Q: How does a nanobody grip a helical surface where greasy side chains lie among charged ones? The target is a DnaJ-like protein from Pseudomonadota.

Target sequence: MERMHTHYDNLKVARDAPPEVIRAAYKSLAHKYHPDRNQSNPDAARIMSLINIAYEELSDPVKRKLHDEWIRGQEKLQHMHPPEDVTSRIIPTVSQRM

Starting nanobody: QVQLAETGGGLVQPGGARTLSCAASESIFRLLAMGWYRQAPGKPRELVAEIYSFGRINYGDSLKGRFTISRDNAANTVNLQMNNLAPEDTALYYCNAARIDGDRILQYWGQGTQVTVSS

Modelled complex:
């Protein structure tokens, strides 16, 4: 996987989605995973919790900006050190300096 | 398959501190939630703390602010700093990682590391 999981992935929206698309996606997913519709899915409550967290972070412009800045920083590190098998005898990790 | 390895357990005196570390075999950015659970003898497994992608944290109800979870993205670890330990904190501590997968949650568990607080 060349991209990290983010709150945008939990809401199934693009990272540049406008606020109204984010809200519509959240309402659709909250309806889909509502306990009344998911009595046979033991994971629905935890999925709903993760969806609620994603909406809380993405619906506030200040929190969303912080989230986007964090994503950029982490993806910069990932691109400098592409994911590898951690058991390989690679050059000692210097990832904090990159 | 994600593999999780816990370190840092052992014997601790009351009032003491300890840091547990959980290393993941994959980038933790692909794991939306990581955290620590514990199980004392004869009790159900309980949430200690979990950290979501990008820093959101959820602590278990019984910890009274003594534990701090953090994520070291460069090392692919999630760490639990435990302070002011008491005998009731004696337990097997498990690392957990989870992500949404379709309509389900994919979970991974470590083998656990024992923390024993002398009485």
């Amino acid at each position: 996987m060349e991209r990290m999981h983010t709150h945008y992935d939990n809401l199934k929206v693009a990272r540049d989605a406008p606020p109204e698309v984010i809200r519509a996606a959240y309402k659709s997913l909250a309806h889909k995973y509502h306990p009344d519709r998911n009595q046979s899915n033991p994971d629905a409550a935890r999925i709903m919790s993760l969806i609620n967290i994603a909406y809380e972070e993405l619906s506030d412009p200040v929190k969303r900006k912080l989230h986007d800045e964090w994503i950029r920083g982490q993806e910069k590190l990932q691109h400098m050190h592409p994911p590898e098998d951690v058991t390989s005898r690679i050059i000692p990790t210097v990832s904090q300096r990159m | 398959q994600v593999q999780l390895a816990e370190t840092g357990g052992g014997l601790v005196q009351p009032g003491g501190a300890r840091t547990l570390s959980c290393a993941a075999s994959e980038s933790i950015f692909r794991l939306l939630a990581m955290g620590w659970y514990r199980q004392a003898p004869g009790k159900p497994r309980e949430l200690v703390a979990e950290i979501y992608s990008f820093g959101r944290i959820n602590y278990g109800d019984s910890l009274k602010g003594r534990f701090t979870i953090s994520r070291d993205n460069a090392a692919n670890t999630v760490n639990l700093q435990m302070n002011n330990l008491a005998p009731e904190d004696t337990a097997l501590y498990y690392c957990n990682a989870a992500r949404i997968d379709g309509d389900r949650i994919l979970q991974y568990w470590g083998q656990g590391t024992q923390v024993t607080v002398s009485s």

A: It has to cover the nonpolar patches while giving nearby polar groups partners in place of water. The structures and outcomes here are computed, so every effect on binding is a plausible estimate rather than a measurement. Numbering runs sequentially along each chain, not by an antibody scheme. Substitutions are always in the binder, and the residues they touch are the target's.

Q: The first step pairs Tyr52→Phe in CDR2 with Asn96→Ser in CDR3. Tyr52 rests on Leu50 and Ile53, while Asn96 grazes Arg46. What happens?

A: Predicted binding is about the same, so the starting design remains the current lead. Phe52 keeps both contacts and adds Ser49, while Ser96 has no steady partner. The tyrosine hydroxyl seems dispensable in this pose.

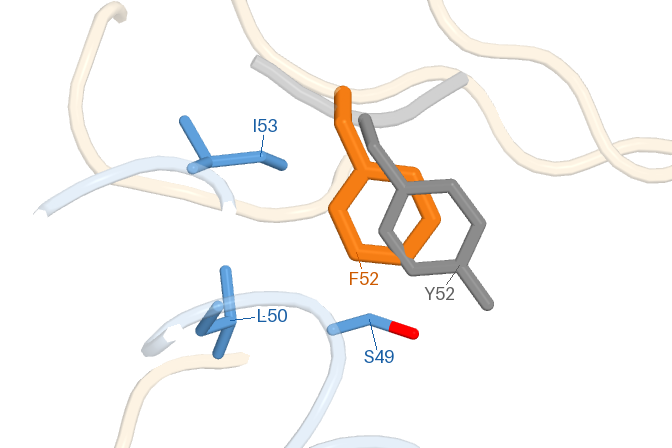
Tyr52→Phe near target Ser49, Leu50 and Ile53, with the old side chain gray, the new one orange and target residues blue. The close-ups each come from a single predicted structure, whose polar contacts are dashed; the discussion ignores those that don't recur across predictions.

Q: What about Phe54→Tyr with Ile105→Tyr? Phe54 lies against His7, His67 and Trp70. Ile105 covers Asp43, Arg46 and Ile47, and its backbone hydrogen-bonds to Asp43.

A: There is no clear predicted change, and neither is kept. Tyr54 moves to Glu57, and Tyr105 trades the backbone bond for one to Arg46. Gains and losses may cancel.

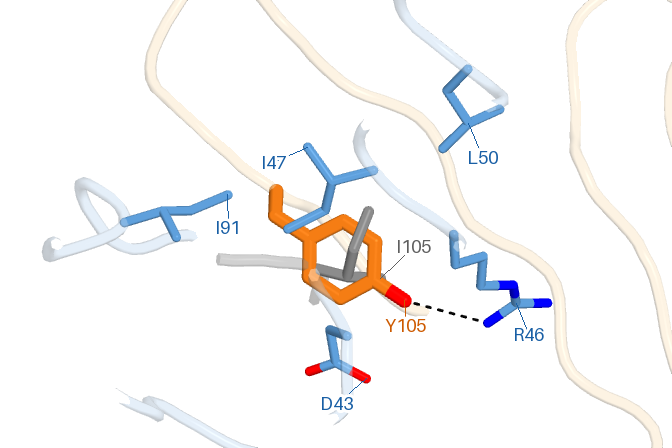
Ile105→Tyr beside target Asp43, Arg46 and Ile47.

Q: In CDR3, Ala98 brushes Arg46 and Gln107 hydrogen-bonds to it. How do Ala98→Ser and Gln107→His fare?

A: They bring a large predicted gain and enter the current lead. Both new residues only skim Arg46, so their own contacts don't explain it. The pose shifts, letting binder Tyr52 hydrogen-bond to Arg46 and binder Arg30 pair with Glu2, which may be the benefit.

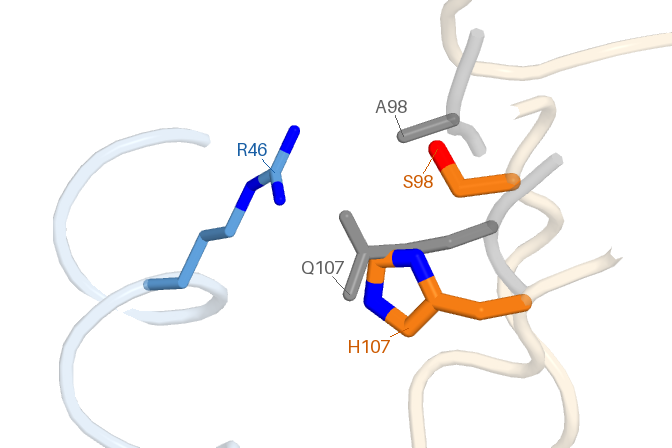
Gln107→His and Ala98→Ser around target Arg46.

Q: Suppose those two, each barely reaching Arg46, change again: Ser98→Gly and His107→Asp?

A: Predicted binding holds level, and the current lead stays. Asp107 forms a salt bridge with Arg46 in a different pose, but the pair shows no net benefit.

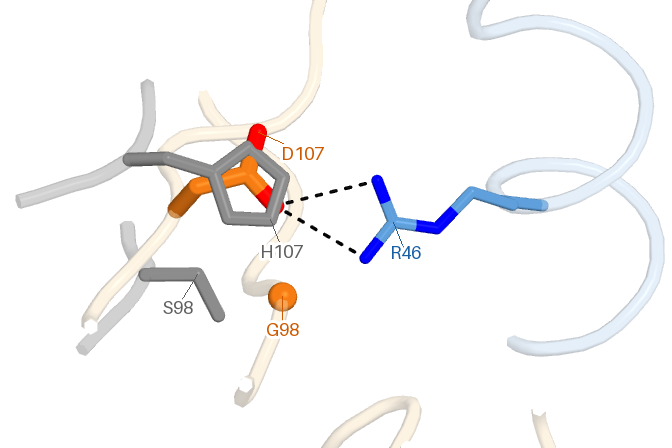
His107→Asp and Ser98→Gly around target Arg46.

Q: In CDR1, Ser27 lightly touches Glu2 and Gln78, and Leu31 grazes His5. What do Ser27→Tyr and Leu31→Asn do?

A: They make a poorer predicted binder and are dropped. Tyr27 packs against Glu2 and Pro83, while Asn31 bonds to the His5 backbone and meets Trp70. These contacts come with a different pose, perhaps a less favorable one overall.

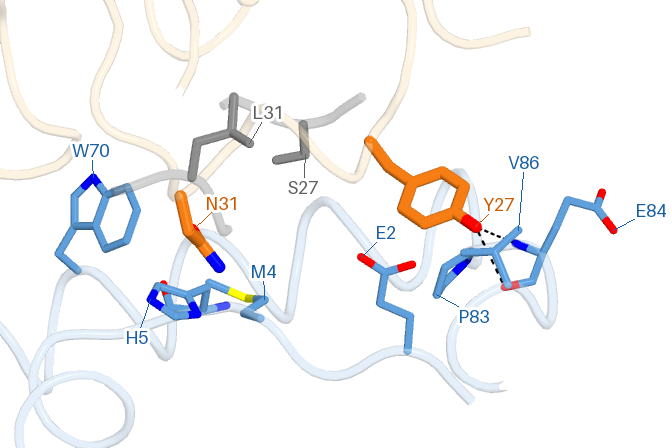
Ser27→Tyr and Leu31→Asn near target Glu2, His5, Trp70 and Pro83.

Q: Phe54 now sits on His7 and Leu50. And Phe54→Thr alone?

A: Predicted binding is weaker, so Phe54 stays. The nanobody settles differently, with Thr54 against Ile53. A small polar side chain probably covers this patch less well.

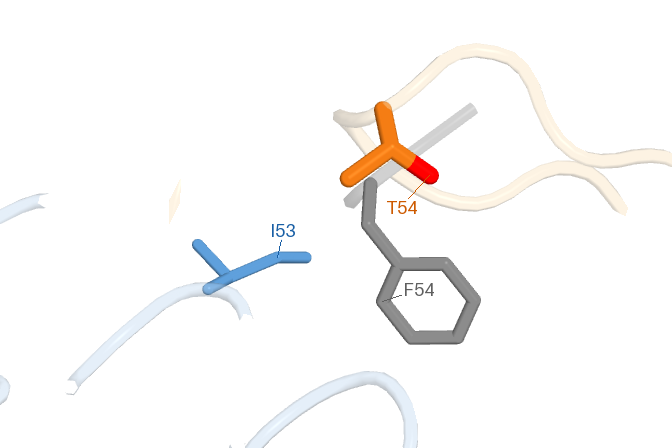
Phe54→Thr beside target Ile53.

Q: Glu50 in CDR2 makes a salt bridge with Arg46. Arg104 in CDR3 makes one with Asp43 and leans on Pro42. What follows from Glu50→Trp and Arg104→His?

A: A large predicted loss, and both are discarded. No reliable pose emerges, so new contacts cannot be described. Removing two charge pairs is a likely cause, though their shares are unknown.

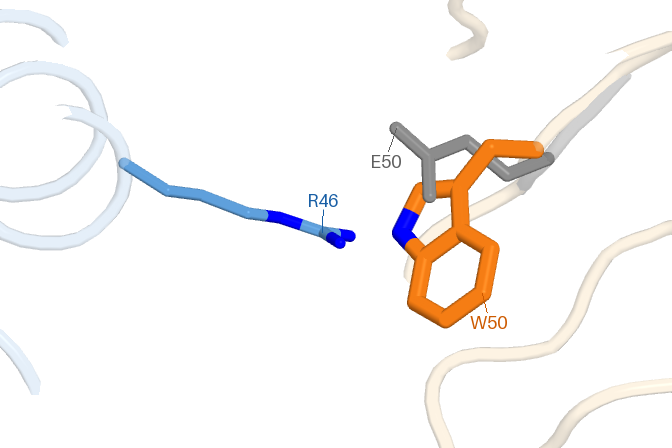
Glu50→Trp laid onto the earlier pose beside target Arg46.

Q: Take Tyr52→Phe with Ile105→Leu. Tyr52 now bonds to Arg46 and rests on Leu50, while Ile105 still spans Asp43, Arg46 and Ile47.

A: This is a poorer predicted binder, and it is set aside. Leu105 keeps the same partners. Phe52 touches Leu50 and Ile53 but cannot bond to Arg46. That bond was absent from the starting design, which could explain the earlier tolerance, though leucine's shape may also matter.

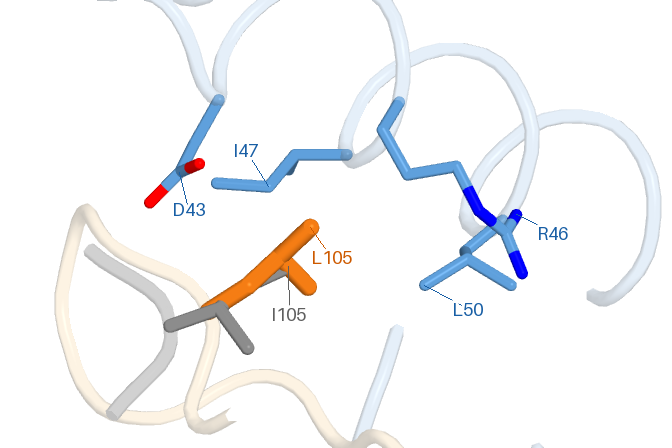
Ile105→Leu against target Asp43, Arg46, Ile47 and Leu50.

Q: Ser98 hardly reaches Arg46. What does Ser98→Gln do?

A: Predicted binding is stronger, and this becomes the current lead. Gln98 hydrogen-bonds to Arg46, probably because its longer side chain brings an amide oxygen within reach of the guanidinium group. The pose also shifts, bringing binder Phe54 onto Trp70.

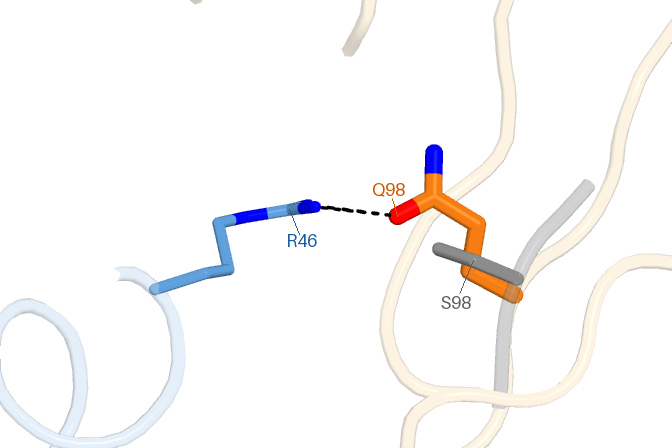
Ser98→Gln beside target Arg46.

Q: And Ile105→Trp, where isoleucine lies across Asp43, Arg46 and Ile47?

A: That is a predicted loss, so isoleucine remains. Trp105 retains those contacts and the backbone bond, and adds Leu50, but binder Arg104 leaves Pro42. The broad ring may disturb its neighbor.

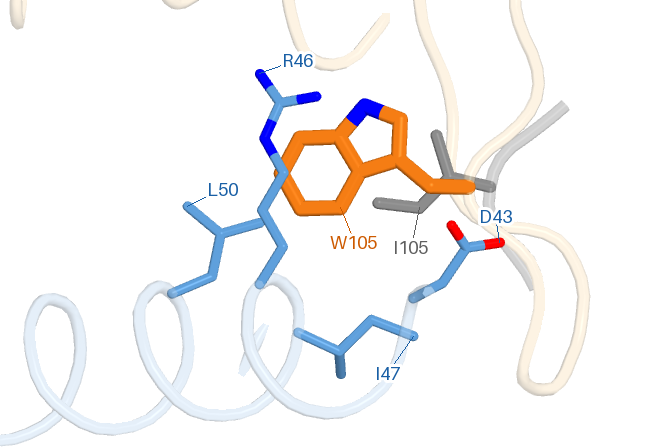
Ile105→Trp against target Asp43, Arg46, Ile47 and Leu50.

Q: Phe54 touches His7 and Trp70. Asp103 in CDR3 pairs with Lys32 and hydrogen-bonds to Tyr33 and, through its backbone, Asn41. What of Phe54→Val with Asp103→Lys?

A: Predicted binding hardly moves, and neither is adopted. Val54 meets Thr6 and His7. Lys103 loses the salt bridge but lies along Lys32 and Tyr33, bonds to Asn38 and keeps the Asn41 bond. These contacts may compensate for the charge reversal.

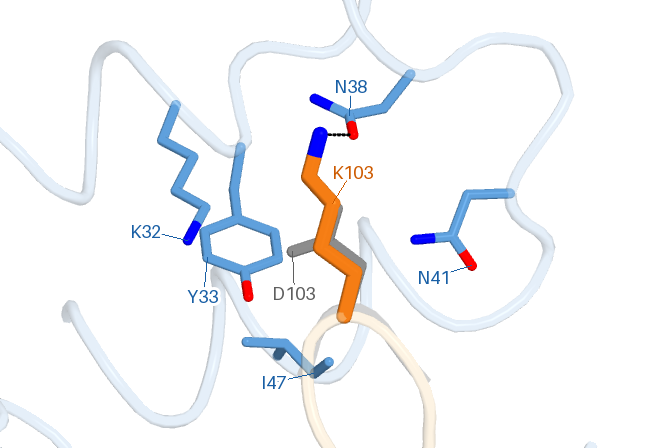
Asp103→Lys among target Lys32, Tyr33, Asn38 and Asn41.

Q: How about Glu26→Tyr with Phe54→Leu? Glu26 in CDR1 skims Gln78, and Phe54 is still on His7 and Trp70.

A: The pair gives weaker predicted binding and is rejected. Tyr26 finds no steady partner, while Leu54 touches Thr6, His7, His67 and Trp70. Binder Arg30 and Leu32 both lose their hold on His5, which may be the cost.

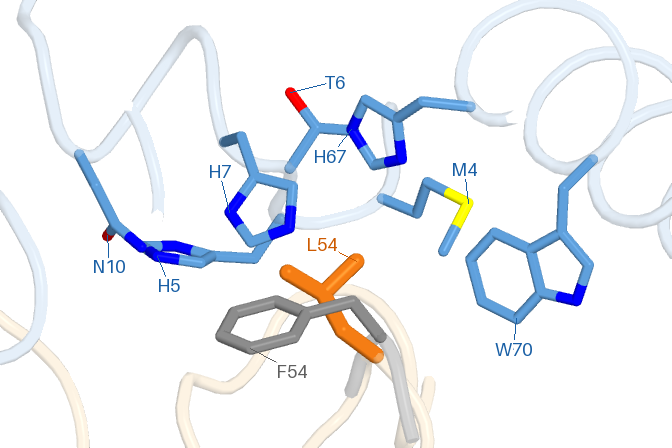
Phe54→Leu near target Thr6, His7, His67 and Trp70.

Q: Gln98 hydrogen-bonds to Arg46. What happens with Gln98→Ile?

A: Predicted binding is much weaker, and Gln98 stays. Ile98 scarcely touches Arg46, and binder Arg30 loses its backbone bond to His5. Serine also lacked the Arg46 bond at less cost, so branched nonpolar bulk probably adds a penalty.

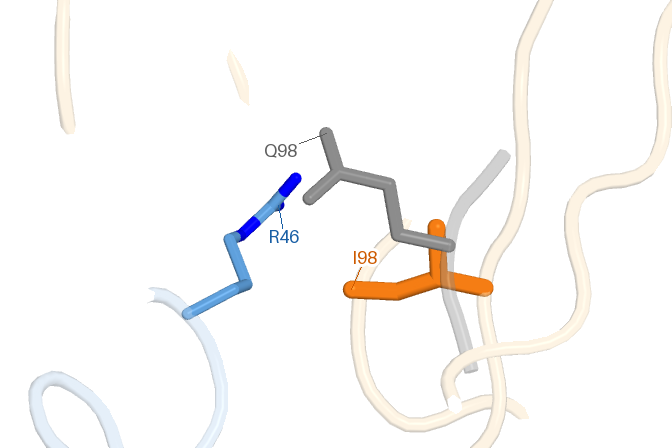
Gln98→Ile beside target Arg46.

Q: Ser53 in CDR2 sits against Met4 and His5 and hydrogen-bonds to the His5 backbone. What does Ser53→Trp give?

A: A far poorer predicted binder, which is not kept. Trp53 reaches Met4, His5, Trp70 and Gln74, but the hydrogen bond is gone. Extra packing apparently cannot replace it.

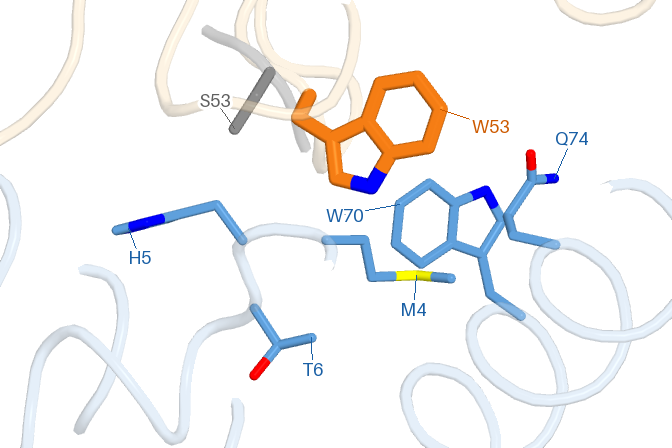
Ser53→Trp among target Met4, His5, Trp70 and Gln74.

Q: And Ser53→Leu, replacing that same serine on Met4 and His5?

A: Again the predicted loss is large, and serine remains. The pose shifts and Leu53 touches only Trp70. Both results suggest a need for a small side chain that can bond to the target's backbone.

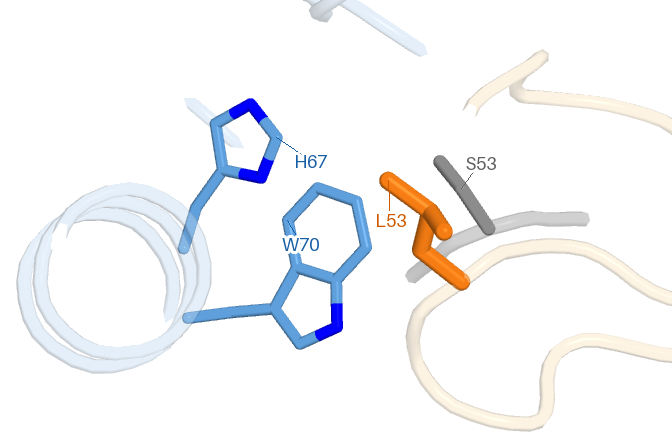
Ser53→Leu near target His67 and Trp70.

Q: In CDR1, Phe29 now has no steady contact. Arg30 touches Glu2, Arg3, Met4 and Gln78 and shares a backbone bond with His5. What about Phe29→Tyr with Arg30→Asn?

A: This is a better predicted binder and becomes the current lead. Tyr29 takes over the His5 backbone bond, packs against Met4, Gln74 and Gln78, and hydrogen-bonds to the backbones of both glutamines. Asn30 only brushes Arg3 and His5. The loop seems better anchored, though neither substitution can be credited alone.

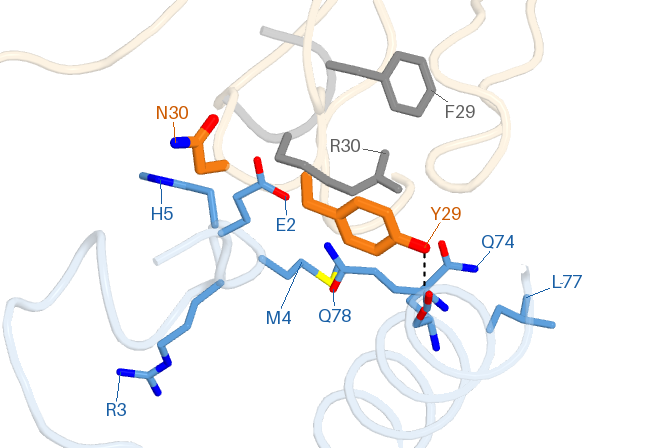
Phe29→Tyr and Arg30→Asn near target Arg3, Met4, His5, Gln74 and Gln78.

Q: Leu32, also in CDR1, touches His5 and Leu50. How does Leu32→Tyr do?

A: It brings a predicted loss and is dropped. Tyr32 keeps both contacts and bonds to Arg46, but binder Tyr52 loses its own bond there, and binder Arg104 leaves Pro42. The new hydroxyl seems to displace an existing partner.

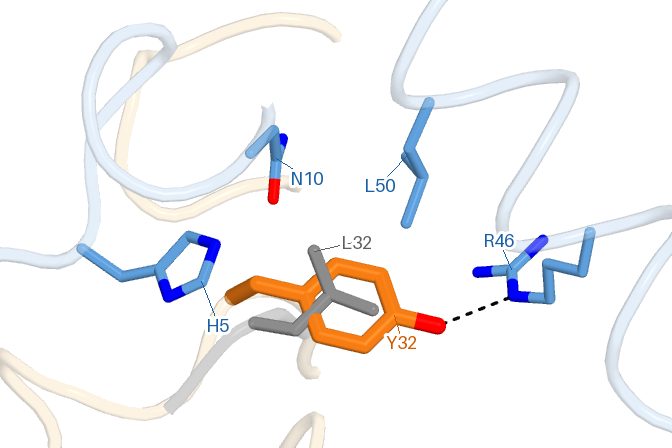
Leu32→Tyr beside target His5, Arg46 and Leu50.

Q: Tyr52 and Gln98 both hydrogen-bond to Arg46, and Tyr52 covers Leu50. What comes of Tyr52→Pro with Gln98→Leu?

A: Predicted binding is far weaker, so the current lead stands. Pro52 has no steady contact, Leu98 merely grazes Arg46, and binder Tyr29 loses its bonds to Gln74 and Gln78. Stripping two partners from the arginine probably matters, and proline may also distort CDR2.

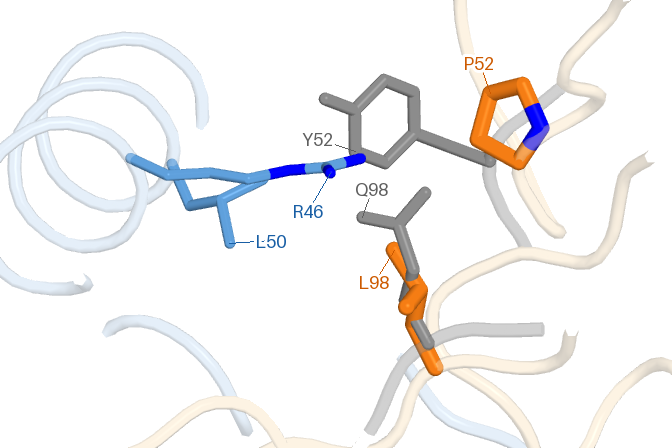
Tyr52→Pro and Gln98→Leu near target Arg46 and Leu50.

Q: Which design is best overall?

A: The one carrying Phe29→Tyr, Arg30→Asn, Ala98→Gln (by way of serine) and Gln107→His. It is a far better predicted binder than the start, with a confidently modelled interface.

Final nanobody: QVQLAETGGGLVQPGGARTLSCAASESIYNLLAMGWYRQAPGKPRELVAEIYSFGRINYGDSLKGRFTISRDNAANTVNLQMNNLAPEDTALYYCNAQRIDGDRILHYWGQGTQVTVSS

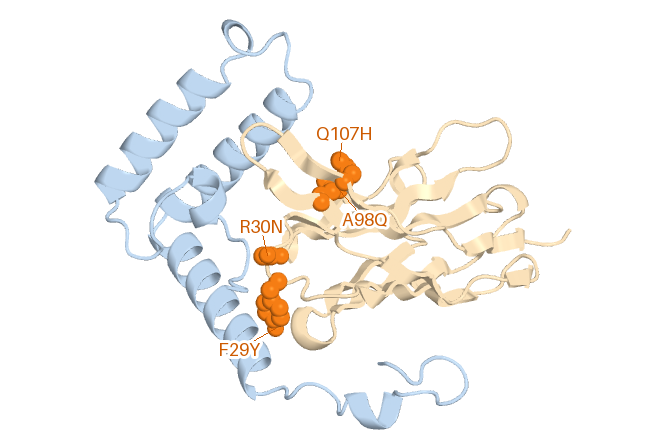
The final complex, with the target pale blue, the binder pale orange and side chains that differ from the start as orange spheres.

Q: What does this target want from a binder?

A: The predictions favor surrounding target Arg46 with an acid at binder position 50 and hydrogen-bonding side chains, tyrosine at 52 and glutamine at 98. They favor small, polar Ser53 against the target's His5 backbone, and Tyr29, tested only alongside Asn30, bridging His5 and the helix bearing Gln74 and Gln78.

Binder Leu32, Phe54 and Ile105 supply nonpolar cover for target Leu50, His7 and Ile47, respectively. Binder Arg104 pairs with Asp43 and binder Asp103 with Lys32, though that last charge appears negotiable.

The predictions discourage bulk at 53, branched nonpolar residues at 98, threonine at 54, tyrosine at 32 and tryptophan at 105. Added contacts tend not to pay when they cost an existing hydrogen bond or dislodge a neighbor.